A leucine on a loop of exodeoxyribonuclease III, a DNA-trimming enzyme from percomorph fishes, offers a greasy foothold in a site otherwise rich in polar and charged side chains. Our starting point against this target is an 81-residue minibinder. Every structure and outcome here is computed, with binding judged from predicted complexes and never measured.

Target: MSDYKTIVFFDLETTGLDTTVCDIIQLSAICGDRAYNVYILPGRDFDVGAKLVTGFSVRNNSLFLGENPVDTTPLQEALTNFITFLRSFQRPVLLAAHNARRFDVPVLTRVLRQCLLWQEFQQVVSGFLDTLPLSKNLFDNLSSYSQETLVQDFLGRTYNAHNATEDARMLQELFKAWRPERADILNCITMTRL

Starting binder: EKKFNLDPDKLMGMSEEELYDMIRWLSRNPSEFQKYLEDLDDEQYEFFMSAILSLEKQGEIEGPMFSAGNVQIFFKGDIYQ

Modelled complex:
């Protein structure tokens, strides 16, 4: 019996654009009212531009968001706890993120393999859903398919795109508003078992 | 500021100078940046991202970010200290 109807929405904040080397600094996941959020101390401080836009900085080997220190968890433990959160849904889930195929998937997959957690992850995640192509398939001729624009167009809201928890929550609300059919969802999935 | 006409099919034939000028314009026009990236196929995307990463290695770009499916970059000199 196939059981991938549970969709968990997630987002990553990272230290850069290079999916082969960047560090995850925040991992957030939302399903219904359930949430997982973790901050991970990166290996180096942020450039000035990134600090101004995101509010993240590293001072005295501590991660700050604005002027507030945030608690961090080592990467291995953060990913293990993430897998435990995903396992609690009792059946393998789909992990969904916007533009995930080009960024979130390769980053997350790399760090899971590096931590030797990929096989354990595959037991709890059957596939990744990319909501960017999903949105393009559902709605022709929008001016933009960025998550920020979609949230404004479909939900009438603006939000801070540099907070992974808020990003994941807004993506869940978009998905609810879209009410996509099963066939549309399946066309935008990358399976974890190949 | 004049609108930059963007055609993914011309990307692979651009000179380095043209490409860097286009990237700089896109960094100042986030909606057009995201739209341009959405229209790239995988080969074009990898080429374009490689150019961005090269600019970062050269010290021309600071603090590139990816969040909620968006790429954001900052050219040195566009950031007020």
């Amino acid at each position: 019996m196939s059981d991938y109807k549970t969709i968990v929405f997630f987002d990553l904040e990272t230290t850069g654009l290079d999916t082969t080397v960047c560090d995850i600094i925040q991992l957030s996941a939302i399903c219904g009212d359930r949430a997982y959020n973790v901050y991970i101390l990166p290996g180096r401080d942020f450039d000035v531009g990134a600090k101004l836009v995101t509010g993240f900085s590293v001072r005295n080997n501590s991660l700050f968001l604005g002027e507030n220190p945030v608690d961090t968890t080592p990467l291995q433990e953060a990913l293990t706890n993430f897998i435990t959160f995903l396992r609690s849904f009792q059946r393998p889930v789909l992990l969904a993120a916007h533009n995930a195929r080009r960024f979130d998937v390769p980053v997350l997959t790399r760090v899971l393999r590096q931590c030797l957690l990929w096989q354990e992850f595959q037991q709890v995640v059957s596939g990744f859903l990319d909501t960017l192509p999903l949105s393009k398939n559902l709605f022709d001729n929008l001016s933009s398919y960025s998550q920020e624009t979609l949230v404004q167009d479909f939900l009438g809201r603006t939000y801070n795109a540099h907070n992974a928890t808020e990003d994941a929550r807004m993506l869940q609300e978009l998905f609810k508003a879209w009410r996509p059919e099963r066939a549309d969802i399946l066309n935008c999935i990358t399976m974890t078992r190949l | 500021e004049k609108k930059f006409n963007l055609d993914p099919d011309k990307l692979m034939g651009m000179s380095e100078e043209e490409l860097y000028d286009m990237i700089r314009w896109l960094s100042r026009n986030p909606s057009e940046f995201q739209k341009y990236l959405e229209d790239l196929d995988d080969e074009q995307y990898e080429f374009f991202m490689s150019a961005i990463l090269s600019l970062e290695k050269q010290g021309e770009i600071e603090g590139p970010m990816f969040s909620a499916g968006n790429v954001q970059i900052f050219f040195k000199g566009d950031i007020y200290q």

Edits always refer to the binder, and each mutant is built from the running best, initially this starting design.

Is Ile61His/Gly63Ala/Asn70Asp predicted to bind worse than the running best? Yes, it is worse. The binder adopts a different pose, and position 63 loses its backbone hydrogen bond to the target's Asp47. Neither His61 nor Asp70 finds a steady partner. The loop may need glycine's flexibility.

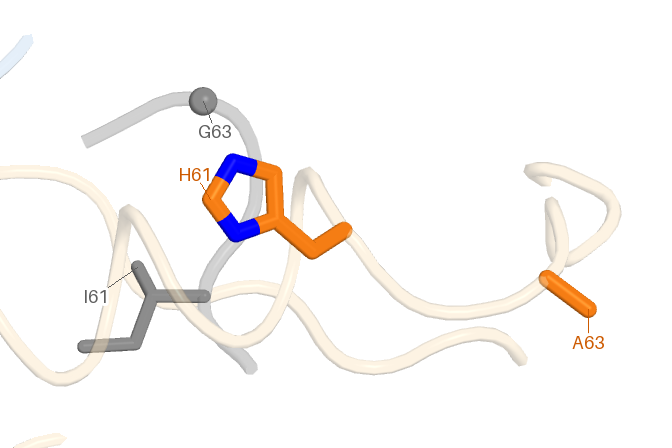
Gly63Ala and Ile61His, with the old binder laid onto the new pose, old side chains gray and new ones orange; target residues, blue in the close-ups, are too distant to appear here. Each close-up shows one of several predicted models, with close polar atoms joined by dashes; only those that persist from model to model count as bonds in the text.

Does Leu40Lys/Gly69Leu/Asn70Ser compromise predicted binding? Yes, severely, and no reliable complex emerges. Previously, the backbones of Leu40 and Gly69 hydrogen-bonded to the target's Arg102 and Asn99, respectively. Lysine near arginine, or bulk in a tight loop, could be responsible.

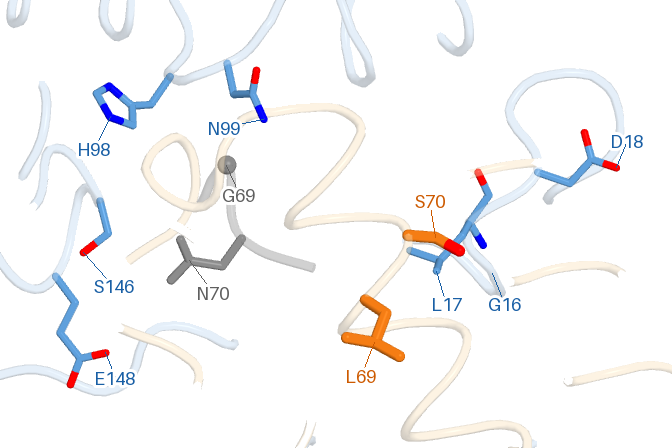
Asn70Ser and Gly69Leu laid onto the earlier pose, near the target's His98, Asn99, Ser146 and Glu148.

With Tyr45Asp/Met49Val/Ser67His, would you expect a stronger or weaker binder? Much weaker, with no trustworthy pose. Tyr45 lay against the target's Arg102 and Met49 against its Leu17, while Ser67 hydrogen-bonded to its Glu13, Asp167 and Ala161 backbone. Histidine may not fit where that small hydroxyl did, but three anchors change at once.

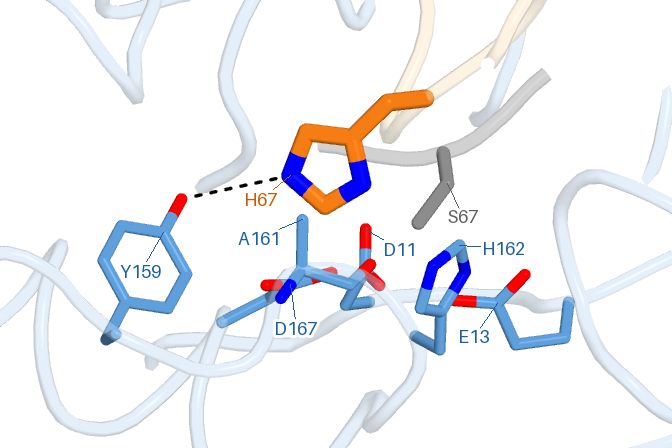
Ser67His beside the target's Glu13, Ala161, His162 and Asp167.

Is Glu38Lys/Phe66Leu/Val71Ile a worse binder in the prediction? Yes, it is. Lys38 keeps its predecessor's contacts and adds others, and Ile71 still rests on the target's Leu17. Leu66, however, loses phenylalanine's packing on the target's Leu17, Asn99 and Phe103, the likelier cost.

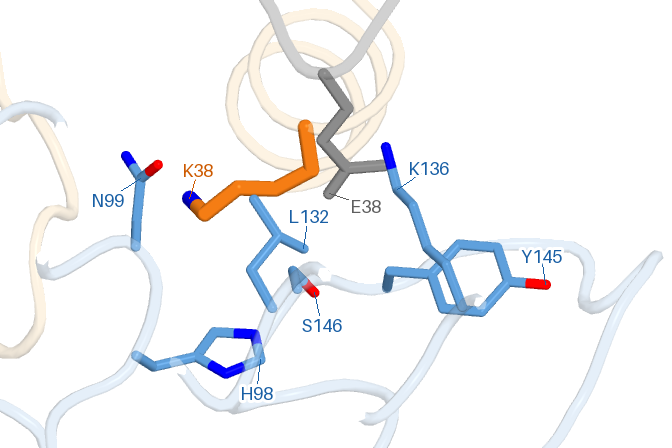
Glu38Lys among the target's Asn99, Leu132, Lys136, Tyr145 and Ser146.

Does Glu62Asp/Phe66Met/Asn70Glu hurt modelled binding? No, it's an improvement, and becomes the running best. Glu70 hydrogen-bonds to the target's Ser146, which asparagine only grazed, and Asp62 bonds to the target's Gly49 backbone, though both acids sit near like charges. Flexible Met66 preserves the hydrophobic contact with the target's Leu17 and Phe103.

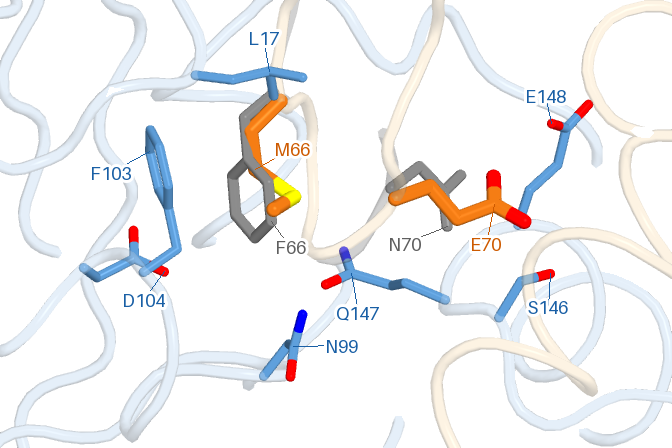
Phe66Met and Asn70Glu with the target's Leu17, Phe103, Ser146 and Glu148.

Would Met66Arg/Ala68Gly/Ile79Leu make the predicted binding stronger or weaker? Weaker. Arg66 gains a salt bridge to the target's Asp104 and a hydrogen bond to its His98 backbone, but leaves its Leu17. Gly68 trades packing for a backbone bond, Gly69 loses its bond, and position 79 stays peripheral. Polar gains apparently don't repay the lost packing.

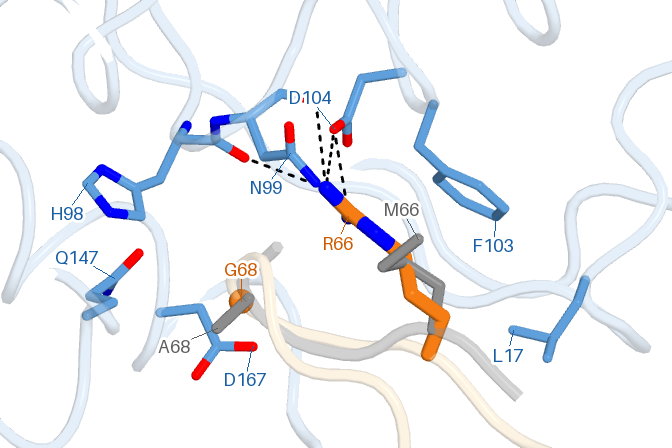
Met66Arg and Ala68Gly with the target's Leu17, His98, Phe103, Asp104 and Asp167.

Is Asp39Pro/Leu40Asn/Gln72Ala expected to bind worse? Yes, far worse, and it cannot be placed with confidence. Asp39 and Gln72 only brushed the target, but Leu40's backbone held the target's Arg102. Proline in the preceding helix, or losing leucine's hydrophobic side chain, could distort that stretch.

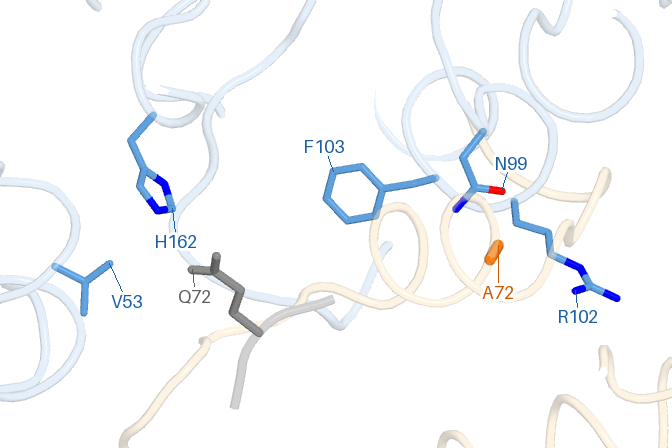
Gln72Ala laid onto the earlier pose, near the target's Val53 and His162.

Does Asp41Ser/Met65Ile/Ala68Gly compromise computed binding? No, it roughly matches the running best, which stays. Ile65 keeps the target's Ala50 and exchanges its Thr54 for Val53, while Ser41's backbone bonds to its Arg102. Gly68 gives up alanine's packing and Gly69 its hydrogen bond, so gains and losses seem to cancel.

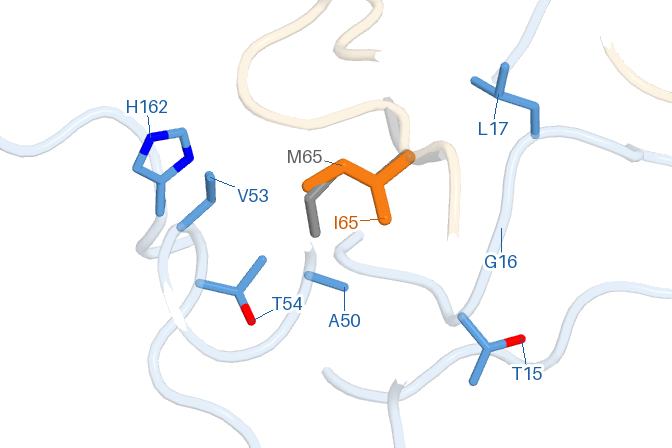
Met65Ile beside the target's Ala50, Val53 and Thr54.

Given Ser54Ala/Asp62Glu/Met66Phe, would you predict a stronger or weaker binder? Neither; it is comparable, and the running best stands. Position 54 has no steady contact, Glu62 drops the bond to the target's Gly49, and Phe66 regains the target's Asn99. Undoing two earlier edits costs little, suggesting that Glu70 supplied much of that earlier gain.

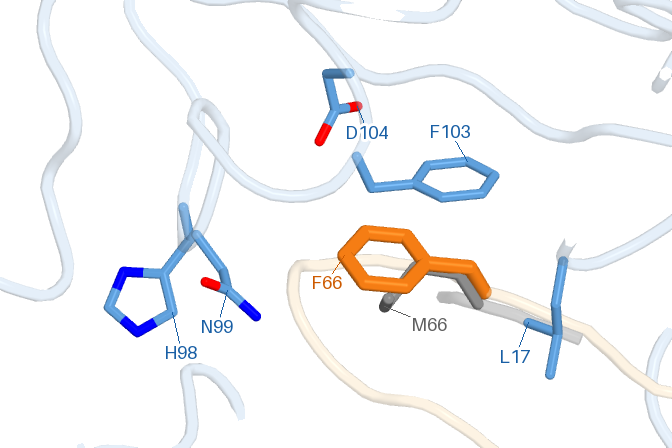
Met66Phe against the target's Leu17, Asn99 and Phe103.

Is Tyr45Trp/Pro64Met/Ala68Gln/Gly69Tyr modelled as a worse binder? Yes, much worse. Trp45 and Met64 keep their partners, Gln68 reaches the target's Asp11, and Tyr69 leaves the target's Asn99 for its Tyr159, Ala161, His162 and Asp167. But the pose shifts and Asp62 loses its hydrogen bond. The enlarged loop may be levering the binder out of place.

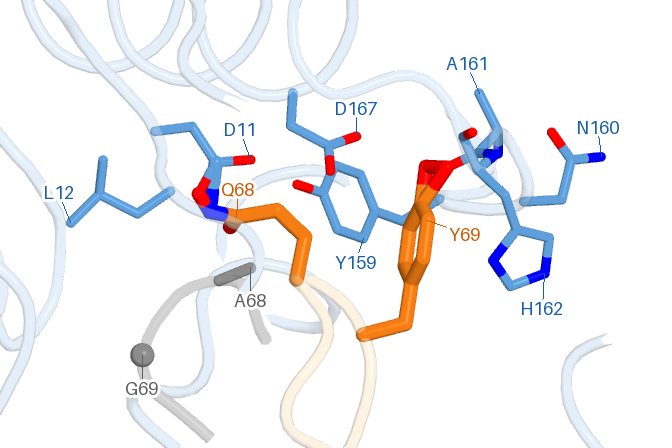
Ala68Gln and Gly69Tyr with the target's Asp11, Tyr159, Ala161, His162 and Asp167.

Does Leu40Trp/Pro64Leu/Ala68Asn set predicted binding back? Yes, a long way. Trp40 and Leu64 retain the old contacts, and Asn68 even adds hydrogen bonds to the target's Tyr159 and Asp167. Asp62, though, lets go of the target's Asp47 and Gly49. That hydrogen bond has now vanished with both replacements of Pro64, whose rigid ring may shape the loop.

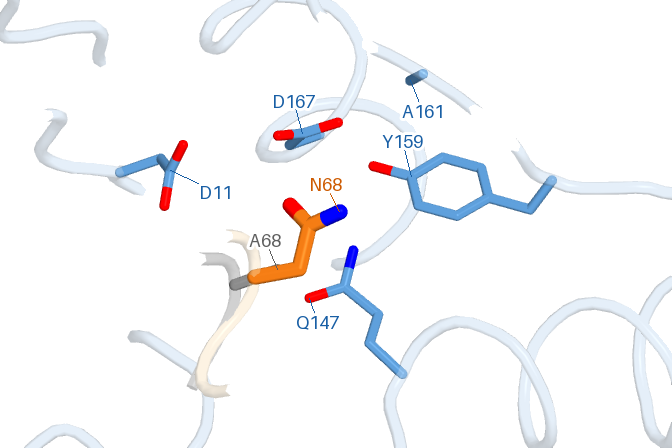
Ala68Asn among the target's Gln147, Tyr159 and Asp167.

Should Leu37Gln/Asp41Glu/Tyr45Asp give a stronger or weaker binder? Far weaker, by prediction, with no dependable pose. All three original residues bordered the target's Arg102, Leu37 through a backbone hydrogen bond and Tyr45 through packing. Extra negative charge sounds apt for arginine, but probably cannot replace a ring lying against it.

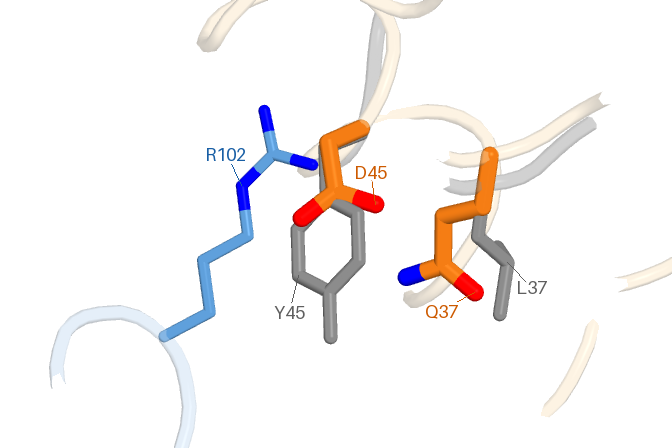
Leu37Gln and Tyr45Asp laid onto the earlier pose, around the target's Arg102.

Is Met49Ile/Met65Val/Ala68Gly/Gln72Tyr predicted to bind worse? No, it is better, and all four edits carry forward. Tyr72 packs against the target's Val53 and His162, which glutamine merely skimmed. Val65, a natural strand residue, also meets that valine. Ile49 stays on the target's Leu17, joined by the binder's Ile52, and Gly68 bonds backbone to backbone with the target's Ala161. Ala68Gly has appeared before without a gain, so the new packing seems the better explanation.

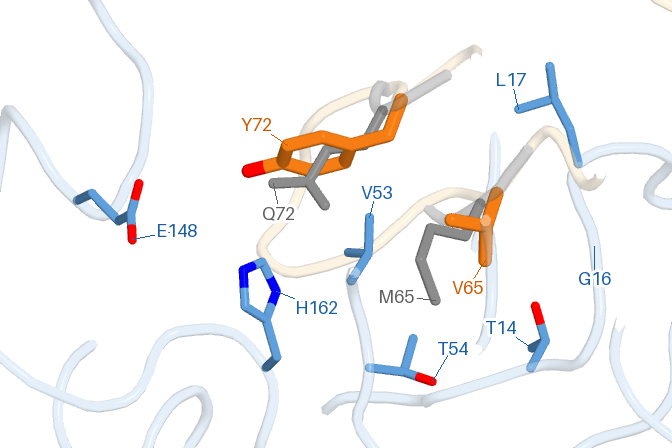
Met65Val and Gln72Tyr with the target's Gly16, Val53, Thr54 and His162.

Does Asp62Glu/Val65Met/Tyr72Glu compromise expected binding? Yes, it does. Met65 loses the target's Val53, and Glu72 scarcely reaches that residue or its neighbor in space, His162. The hydrogen bonds from positions 62 and 68 go too. This supports the idea that covering the valine matters.

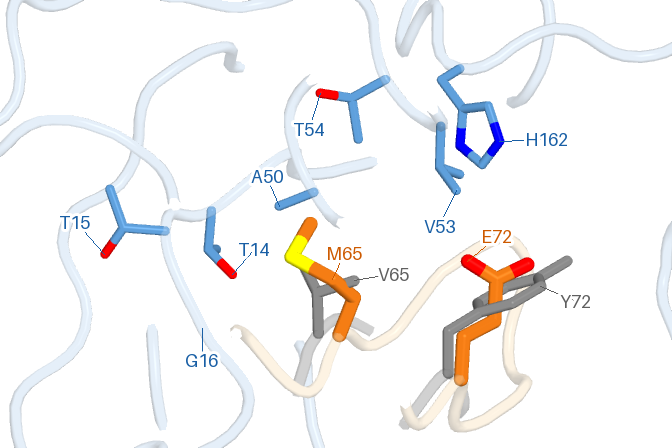
Val65Met and Tyr72Glu near the target's Ala50, Val53 and His162.

If Leu53Thr/Met66Trp/Gly69Thr were made, would the model call it stronger or weaker? Much weaker. Thr53 largely loses leucine's contact with the target's Asp18, and Ile49 slips off the target's Leu17. Trp66 keeps methionine's partners and Thr69 meets the target's Gln147, though their added bulk could be straining the fit.

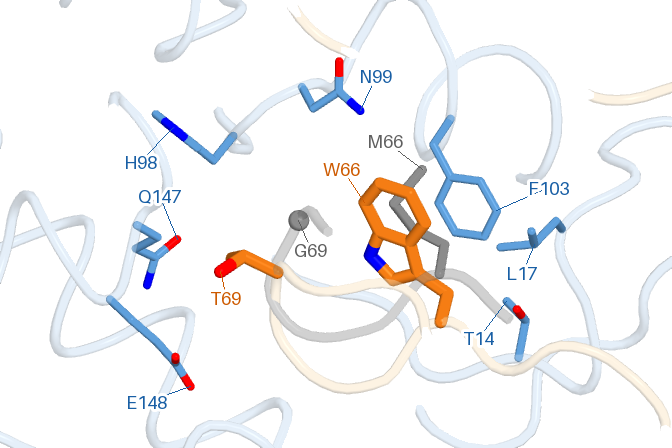
Met66Trp and Gly69Thr with the target's Leu17, Asn99, Phe103 and Gln147.

Is Lys35Gln/Leu53His/Phe74Met computed to bind worse? Yes, far worse. Position 35 remains marginal, and Met74 keeps phenylalanine's partners, the target's Gly49 and Val53. His53 loosens the packing on the target's Asp18, and Gly63 loses its bond to the target's Asp47. Leu53 is a suspect again, though these modest changes don't fully explain the drop.

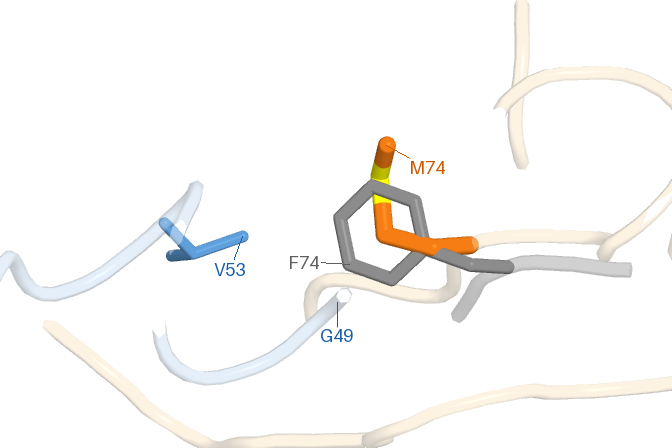
Phe74Met beside the target's Gly49 and Val53.

Does Tyr20Lys/Glu46Gln/Gly69Ser compromise predicted binding? No, it's an improvement, and is kept. Gly69 had only a glancing contact with the target's Asn99, whereas Ser69 nestles against its His98 and hydrogen-bonds to that residue's backbone. Positions 62 and 63 lose their earlier hydrogen bonds. Neither Lys20 nor Gln46 steadily touches the target, so serine is the likeliest contributor, although both also make the binder less negative.

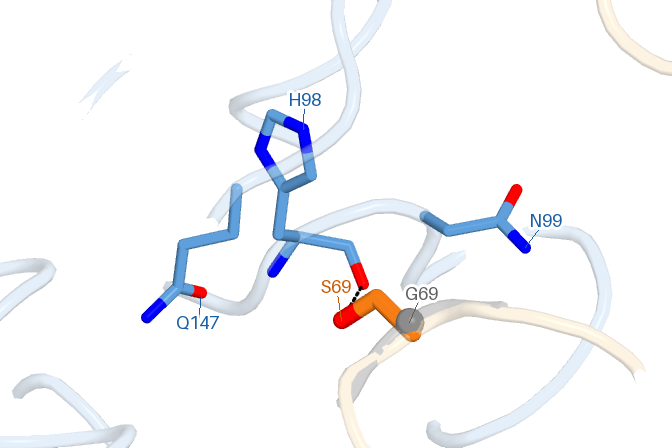
Gly69Ser with the target's His98, Asn99 and Gln147.

That mutant is the overall best, with a confidently modelled interface and far better predicted binding than the start. It carries Tyr20Lys/Glu46Gln/Met49Ile/Glu62Asp/Met65Val/Phe66Met/Ala68Gly/Gly69Ser/Asn70Glu/Gln72Tyr.

Final binder: EKKFNLDPDKLMGMSEEELKDMIRWLSRNPSEFQKYLEDLDDEQYQFFISAILSLEKQGEIDGPVMSGSEVYIFFKGDIYQ

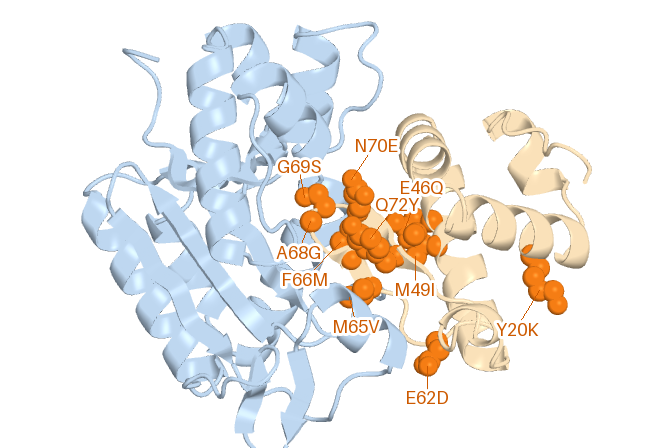
The final complex, target pale blue and binder pale orange, with side chains that differ from the start as orange spheres.

So what does this target want? The predictions favor hydrophobic cover for its Leu17, supplied by the binder's Ile49, Ile52, Pro64, Val71 and a methionine or phenylalanine at 66, which also reaches the target's Phe103. Its Val53 suits a branched residue at binder position 65 and aromatic rings at 72 and 74. Its Arg102 is held by the binder's Tyr45 ring, Asp42 salt bridge, and Leu37 and Leu40 backbones.

In the polar pocket, the predictions favor small binder residues: Ser67 for the target's Glu13 and His162, glycine or alanine at 68, and Ser69 for the target's His98. Next door, the longer Glu70 reaches the target's Ser146.

They argue against bulk at binder positions 67 to 69, arginine at 66, aspartate at 45, and replacing Leu40, Leu53 or Pro64. Since edits always came in groups, each preference is an inference, but extra hydrogen bonds repeatedly failed to rescue mutants whose packing or loop contacts had suffered.